The target was a PAS domain-containing protein from the PVC group of bacteria. Its binding site combined a largely nonpolar helical face with adjacent strands and loops, bordered by acidic side chains.

Target sequence: MKKNYSFQDAKAIILTLCDAAKAGQYDSRESFMAMVQKNPFIAVQGYNAYGKVFFWNQASVELYGYREDEAVNKDLFDLVIPEEMRKFARDATLMARKTLKMPEPSPCDLTHHEGHFITVFTGHLVFKWDDSSVPEFYCLDLPLITEQDELEKATSL

Starting nanobody (VHH) sequence: EVQLVESGGGLVQPGRSLTLSCAASGFTFDMNLMGWYRQAPGKQRELVAAIMAKSTYYIDSVRGRFTISRDNAKNSIYLQMNSLRPEDTALYYCARLSQYSTRTEEYNYWGQGTQVTVSS

The predicted pose of the binder on its target:
Amino acid sequence: MKKNYSFQDAKAIILTLCDAAKAGQYDSRESFMAMVQKNPFIAVQGYNAYGKVFFWNQASVELYGYREDEAVNKDLFDLVIPEEMRKFARDATLMARKTLKMPEPSPCDLTHHEGHFITVFTGHLVFKWDDSSVPEFYCLDLPLITEQDELEKATSL
Amino acid sequence: EVQLVESGGGLVQPGRSLTLSCAASGFTFDMNLMGWYRQAPGKQRELVAAIMAKSTYYIDSVRGRFTISRDNAKNSIYLQMNSLRPEDTALYYCARLSQYSTRTEEYNYWGQGTQVTVSS
């Protein structure tokens, strides 16, 4: 069920999950995916350091409009990052491959497959599940209530 | 608590240089999108330059004259402004921008601003 969130609610949810991850609550991919399954309303994308998508849940399908088979094995940055910001996103991710540090959770304007902007509150996680694995990257997104949403609410009833 | 403190503004003659500084605290600095905005009298505030990691962005009117940089050890960003023109006169704000977007300014964190005046 699609829902747009207030800034305060989205921030509280995403920060709680990201803080838990930073505190070590998810010690395996399985434990992290169990959290993702318990929270089907959060749009979650998994990708490698070069942007190749390996995970795209149903909330991501509903939010961004790409089916799983349209997103998996594609370049995340081309799918959802506005063109003018792609360089920033790629550089941050490549640096995080080595540092294992991601940007703080924040609001973000992203793109839908139809080309319009979507405002989300996004958190970013990087995991290296063991010493021999490559880092895995995840976005956790909740859509924010927009000015257009407020106008539609005010004029519809 | 996020805090951004600008310094380095002043009155300068056209053609001269000025360096703005912004000291940041209250967040993980080195991975966040940071930038400088300016607001001239009677105009809307506009992004001037932005930096994340090693990537930079500039509006066309300042490209080649202004340089944004960061020092992660000092949690600071800088704006080196060369070849200043009267039209660069504005209140300059340091900002922590929302990720991957310059369109969600309502979610930015702002400093108080530092005045730059370019006049004979």
């Amino acid at each position: 069920m699609k829902k747009n969130y207030s800034f305060q609610d989205a921030k509280a949810i995403i920060l709680t999950l990201c803080d838990a991850a930073k505190a070590g609550q998810y010690d395996s991919r399985e434990s992290f995916m169990a959290m993702v399954q318990k929270n089907p309303f959060i749009a979650v994308q998994g990708y490698n350091a070069y942007g190749k998508v390996f995970f795209w849940n149903q909330a991501s399908v509903e939010l961004y409009g790409y089916r799983e088979d349209e997103a998996v094995n594609k370049d995340l940055f081309d799918l959802v990052i506005p063109e003018e910001m792609r360089k920033f996103a790629r550089d941050a991710t490549l640096m995080a491959r080595k540092t294992l540090k991601m940007p703080e959770p924040s609001p973000c304007d992203l793109t839908h497959h139809e080309g319009h902007f979507i405002t989300v509150f996004t958190g970013h996680l990087v995991f290296k599940w063991d010493d021999s694995s490559v880092p895995e990257f995840y976005c956790l997104d909740l859509p924010l209530i927009t000015e257009q949403d407020e106008l539609e609410k005010a004029t519809s009833l | 608590e996020v805090q951004l403190v600008e310094s380095g503004g002043g009155l300068v003659q056209p053609g001269r240089s000025l360096t703005l500084s912004c000291a940041a605290s209250g967040f993980t600095f080195d991975m966040n999108l940071m930038g400088w905005y300016r607001q001239a009298p009677g105009k809307q505030r506009e992004l001037v330059a932005a930096i994340m990691a090693k990537s930079t962005y500039y509006i066309d009117s300042v490209r080649g004259r202004f340089t944004i940089s960061r020092d992660n050890a000092k949690n600071s960003i800088y704006l080196q402004m060369n070849s200043l023109r009267p039209e660069d006169t504005a209140l300059y704000y340091c900002a922590r921008l929302s990720q991957y977007s310059t369109r969600t300014e309502e979610y930015n964190y702002w400093g108080q601003g530092t005045q730059v005046t370019v006049s004979s």

The site included target F88 on the helix and P107 to D109 on a neighboring strand. Each trial made swaps in the parent, the best binder up to that point. All structures and binding effects described here were computed, not measured.

## Trial 1: N32S/A53P/Y100R

Binder N32 grazed target E104, A53 rested on target M95, and Y100 in CDR3 lay among target I81, A89, C108 and H124. It would seem that N32S/A53P/Y100R left predicted affinity lower. No reliable pose emerged, and the parent was kept. Arginine in a mostly nonpolar pocket was a plausible cause, although proline may also have distorted CDR2.

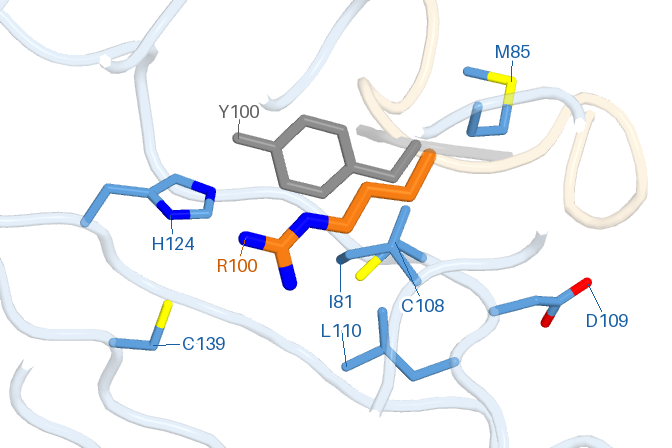
Y100R near target I81, M85, C108 and H124, with the old side chain gray, the new one orange and target residues blue. Only one of the repeated predictions is pictured each time, with dashes for its possible hydrogen bonds; a bond that most other predictions lack is treated as absent in the text.

## Trial 2: Q99D/R103H

Binder Q99 touched target P103 and H124 and made backbone hydrogen bonds to S106 and P107. Binder R103 lay against target F117 and formed a salt bridge with D109. In the model, Q99D/R103H likely disfavored complex formation, and it was dropped. The binding geometry was uncertain, but adding negative charge and removing positive charge probably suited a surface bearing target E104 and D109 poorly.

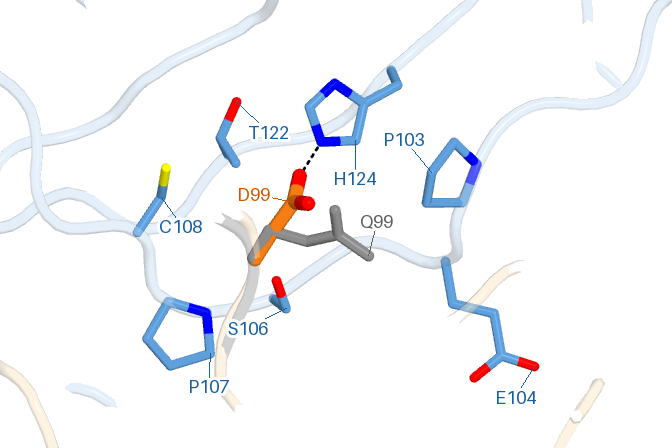
Q99D beside target P103, E104, S106, P107 and H124.

## Trial 3: L33D/T56G/S98R

Binder L33 contacted target F88, T56 made a backbone hydrogen bond to target K87, and S98 sat against target P107. Within the binder, the L33D/T56G/S98R change decreased predicted affinity. The variant could not be placed reliably and was set aside. Charges beside two nonpolar rings may have been costly, though no swap was tested alone.

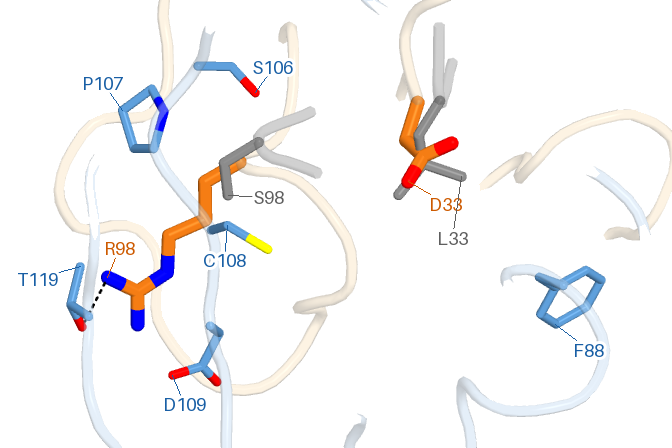
S98R and L33D with target F88, P107 and D109.

## Trial 4: S55I

Binder S55 in CDR2 fitted against target K87 and F88 and hydrogen-bonded to D91. S55I appeared to leave computed affinity lower, so serine stayed. No dependable structure resulted, but isoleucine lacks a hydroxyl for that bond, and its branched side chain may have crowded the helix.

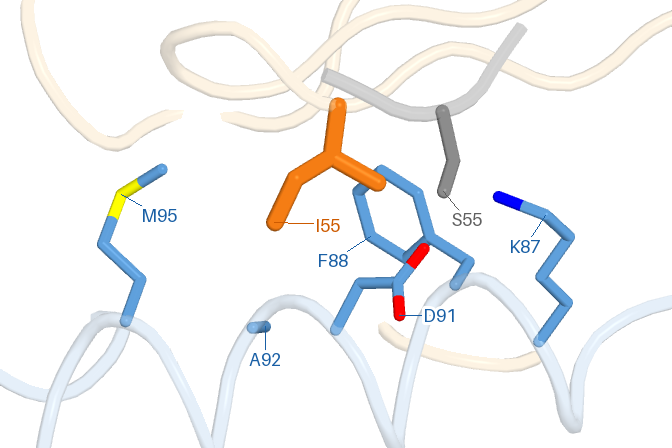
S55I facing target K87, F88 and D91.

## Trial 5: S101V/Y107F

Binder S101 touched target C108 and hydrogen-bonded to D109, while binder Y107 lay against target F7, P107 and L144. As modelled, S101V/Y107F likely left complex formation about unaffected, and the parent stood. F107 kept the same partners and added target T119, suggesting that the ring mattered more than its hydroxyl. V101 only brushed the strand, a loss perhaps offset by new contacts from binder T102 to target E84 and M85.

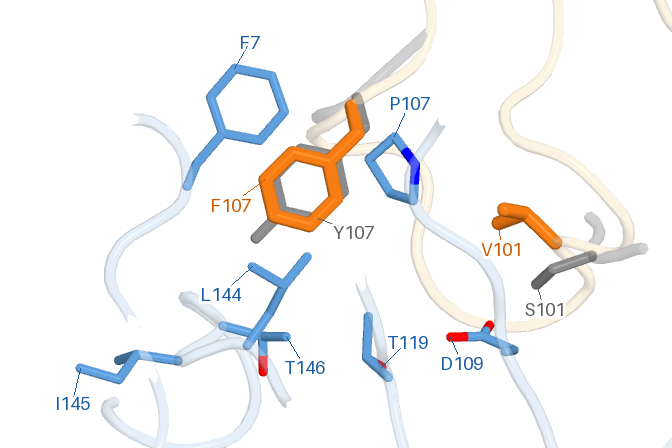
Y107F and S101V with target F7, P107, D109 and L144.

## Trial 6: I51T/Y57I/Y107P

Binder Y57 leaned on target F88, which I51 scarcely reached, and binder Y107 covered target F7, P107 and L144. The I51T/Y57I/Y107P change decreased the binder's expected affinity and was discarded. With no trustworthy pose, the cause remained open: two aromatic rings were gone, and proline could have bent CDR3.

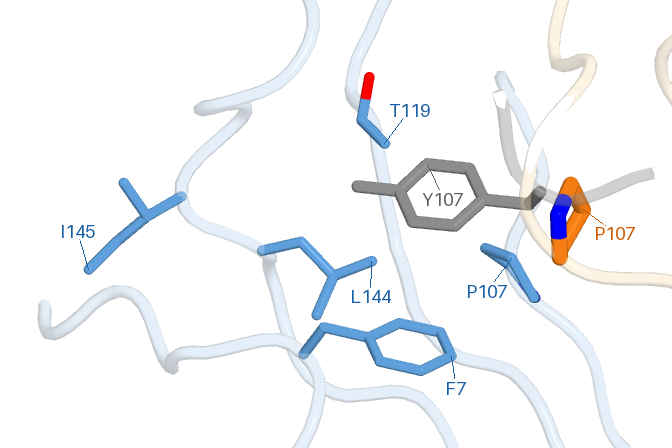
Y107P near target F7, P107 and L144.

## Trial 7: S55G

This swap removed the binder side chain that hydrogen-bonded to target D91. It would seem that S55G left predicted affinity lower, and serine was again kept. The complex could not be modelled with confidence. Since glycine adds no bulk, the missing hydroxyl offered an explanation common to this swap and S55I.

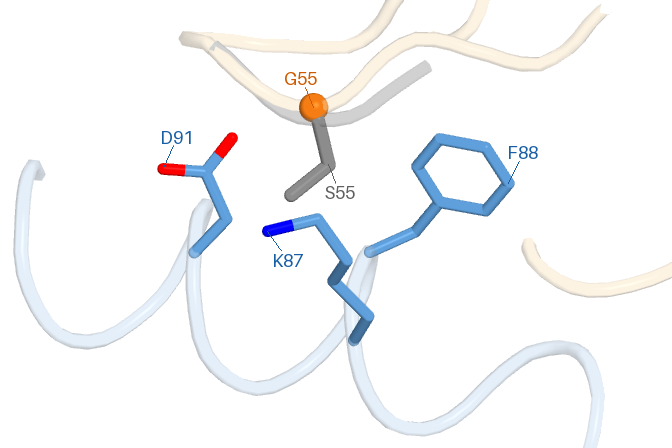
S55G beside target K87, F88 and D91.

## Trial 8: L33M

Binder L33 in CDR1 touched target F88. According to the prediction, L33M likely favored complex formation, and the variant became the parent. M33 still met F88, while binder Y100 traded target H124 for F88 and binder Q99 gained a hydrogen bond to H124. The longer, unbranched side chain may have let the loops settle more closely around the F88 ring.

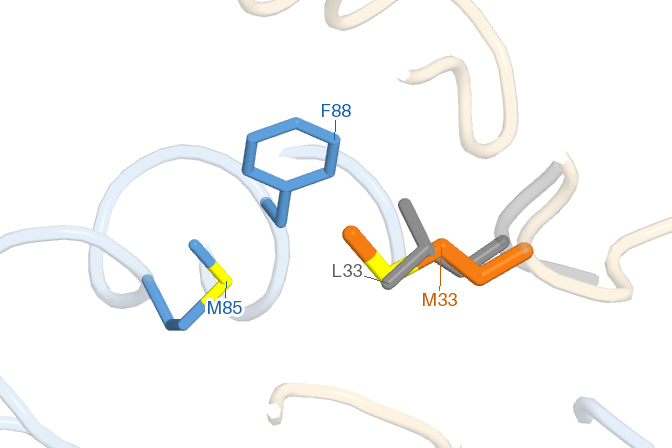
L33M against target M85 and F88.

## Trial 9: M52W/A53V

In the new parent, binder M52 contacted target F88 and P103, and A53 only skimmed target M95. The M52W/A53V change decreased modelled affinity and was not kept. W52 additionally reached target A89 and A92, and V53 met M95. However, binder M31 lost target A92 and M95, and binder Y100 lost F88, suggesting that the bulky indole displaced its neighbors.

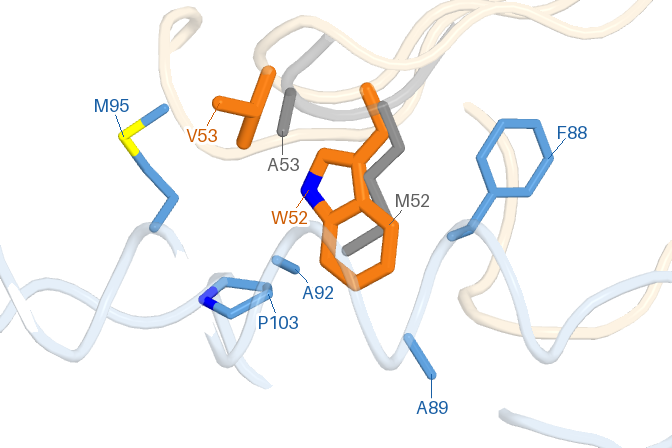
M52W and A53V with target F88, A92, M95 and P103.

## Trial 10: S55R/R103S

Binder S55 hydrogen-bonded to target K87 and D91, and binder R103 paired with target D109 and touched F117. S55R/R103S appeared to leave predicted affinity much lower, so the parent remained. No credible pose was obtained. Arginine may have been too large for the serine's position, with loss of the salt bridge possibly adding to the cost.

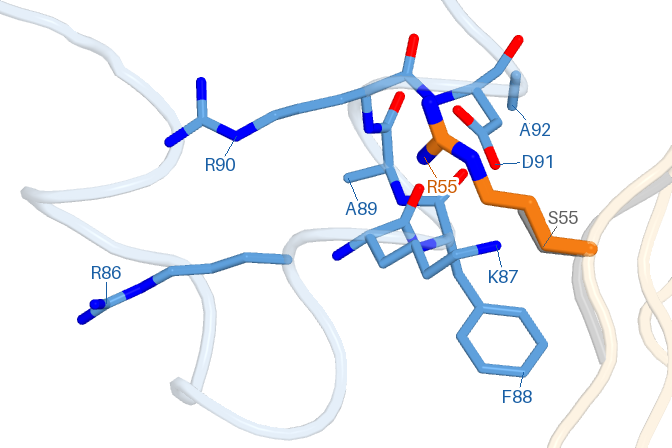
S55R, laid onto the parent's pose, near target K87, F88 and D91.

## Trial 11: A53V/Q99L

Binder A53 made marginal contact with target M95. Binder Q99 touched target P103 and hydrogen-bonded to S106, P107 and H124. In the model, A53V/Q99L likely favored complex formation by a wide margin, and both swaps were carried forward.

V53 met target A92. L99 nestled against target P103, S106 and C108, and its backbone paired with those of P107 and D109, although binder R96 and R103 lost their salt bridges. Leucine probably suited this mostly nonpolar recess and helped align CDR3 with the strand, but its share could not be separated from valine's.

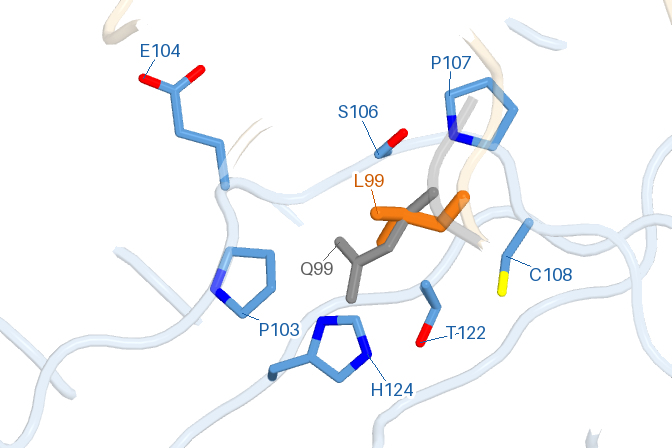
Q99L among target P103, S106, P107 and C108.

## Trial 12: S98F/T104L

Binder S98 rested on target P107, and binder T104 hydrogen-bonded to target D109. Within the binder, the S98F/T104L change decreased computed affinity, and it was dropped. F98 gained no new partner, L104 touched target D109 and T119 without a hydrogen bond, and binder Y107 lost target L144. The added bulk may have disturbed CDR3, even though the R103 salt bridge returned.

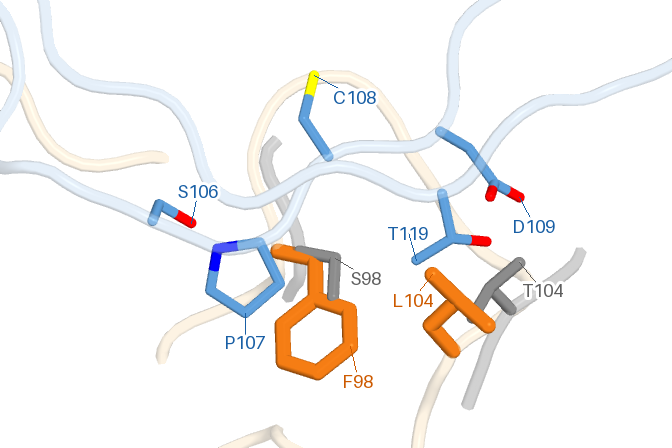
S98F and T104L along target P107, D109 and T119.

## Trial 13: M52L/S98V/Y100M

Binder M52 bridged target F88 and P103, S98 touched target P107, and Y100 filled the space among target I81, M85, F88, A89 and C108. It would seem that M52L/S98V/Y100M left predicted affinity far lower, and the parent was retained. V98 still met P107, but L52 kept only F88 and M100 only M85, while binder L99 lost its backbone pairing. Emptying the tyrosine pocket was a plausible, though not isolated, cause.

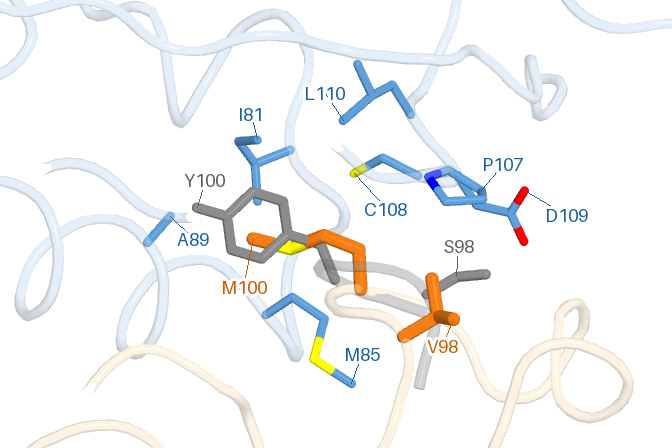
Y100M and S98V with target I81, M85, A89, P107 and C108.

## Trial 14: M33L

Binder M33, returned here to leucine, had been touching target M85 and F88. As modelled, M33L likely disfavored complex formation strongly, so methionine stayed. L33 reached only F88, binder Y57 also lost M85, and binder L99 and T104 lost hydrogen bonds to target D109. As in trial 8, methionine's reach and flexibility seemed to support packing beyond its own position.

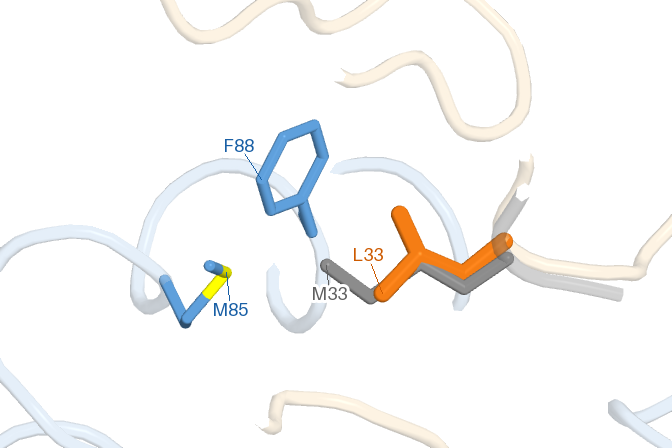
M33L next to target M85 and F88.

## Trial 15: Y57K/S98A/T102V

Binder Y57 covered target E84, M85 and F88, and S98 touched target P107. Binder T102 contacted M85 and hydrogen-bonded to E84. The Y57K/S98A/T102V change did not appreciably alter predicted affinity and was not adopted. K57 kept F88 and formed a salt bridge with E84, A98 kept P107, and V102 met target E84, M85 and F117. New polar contacts, including a restored R103 salt bridge, may have balanced the hydrogen bonds lost from binder T102 and T104.

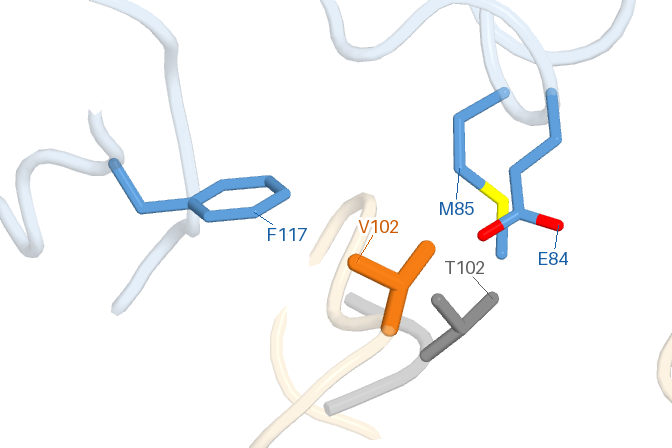
T102V near target E84, M85 and F117.

## Trial 16: Y57L/S98A/T104N

Binder Y57 again lay over target E84, M85 and F88, with S98 on target P107 and T104 hydrogen-bonded to target D109. Y57L/S98A/T104N appeared to leave predicted affinity higher, and the variant became the parent. L57 retained only F88, A98 stayed on P107, and N104 hydrogen-bonded to target T119, while binder T102 lost its bond to E84. These contacts did not readily explain the gain, and no single swap could be credited.

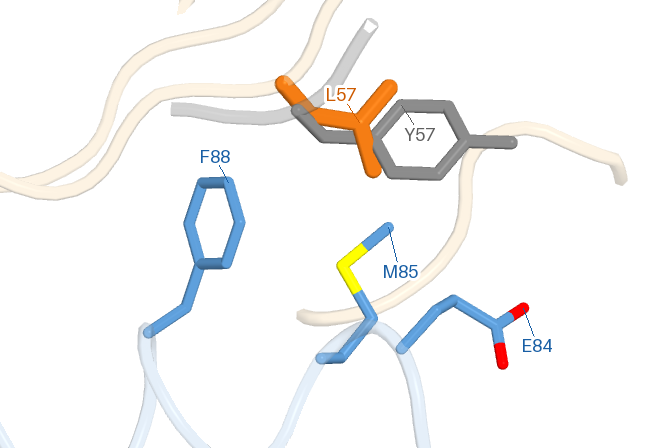
Y57L beside target E84, M85 and F88.

## The best design and the target's preferences

The best design came from trial 16 and carried L33M/A53V/Y57L/S98A/Q99L/T104N. It was predicted to bind far better than the starting nanobody, with a confidently modelled interface.

Final sequence: EVQLVESGGGLVQPGRSLTLSCAASGFTFDMNMMGWYRQAPGKQRELVAAIMVKSTLYIDSVRGRFTISRDNAKNSIYLQMNSLRPEDTALYYCARLALYSTRNEEYNYWGQGTQVTVSS

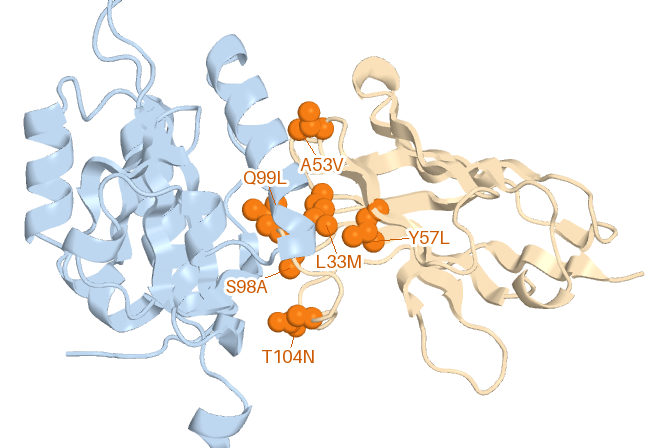
The final complex, with the target pale blue, the binder pale orange and side chains that differ from the start as orange spheres.

On the helix, the predictions favored moderately sized nonpolar side chains around target F88: methionine at binder position 33, the best-isolated preference, together with M52 and L57. Binder M31 and V53 extended this patch to target A92. Binder position 55 was best served by serine, small and able to hydrogen-bond to target D91.

Along the strand, the favored CDR3 had L99 paired with the target backbone, Y100 filling the pocket between helix and strand, and an aromatic ring at position 107. It kept a small residue at 98, while polar R96, R103 and N104 engaged target E104, D109 and T119, respectively.

The predictions argued against replacing binder S55 or returning to leucine at 33. Less certainly, because the swaps came in groups, they also disfavored charge at binder positions 33, 99 and 100, bulk at 52 and 98, loss of the ring at 100, and proline at 53 or 107.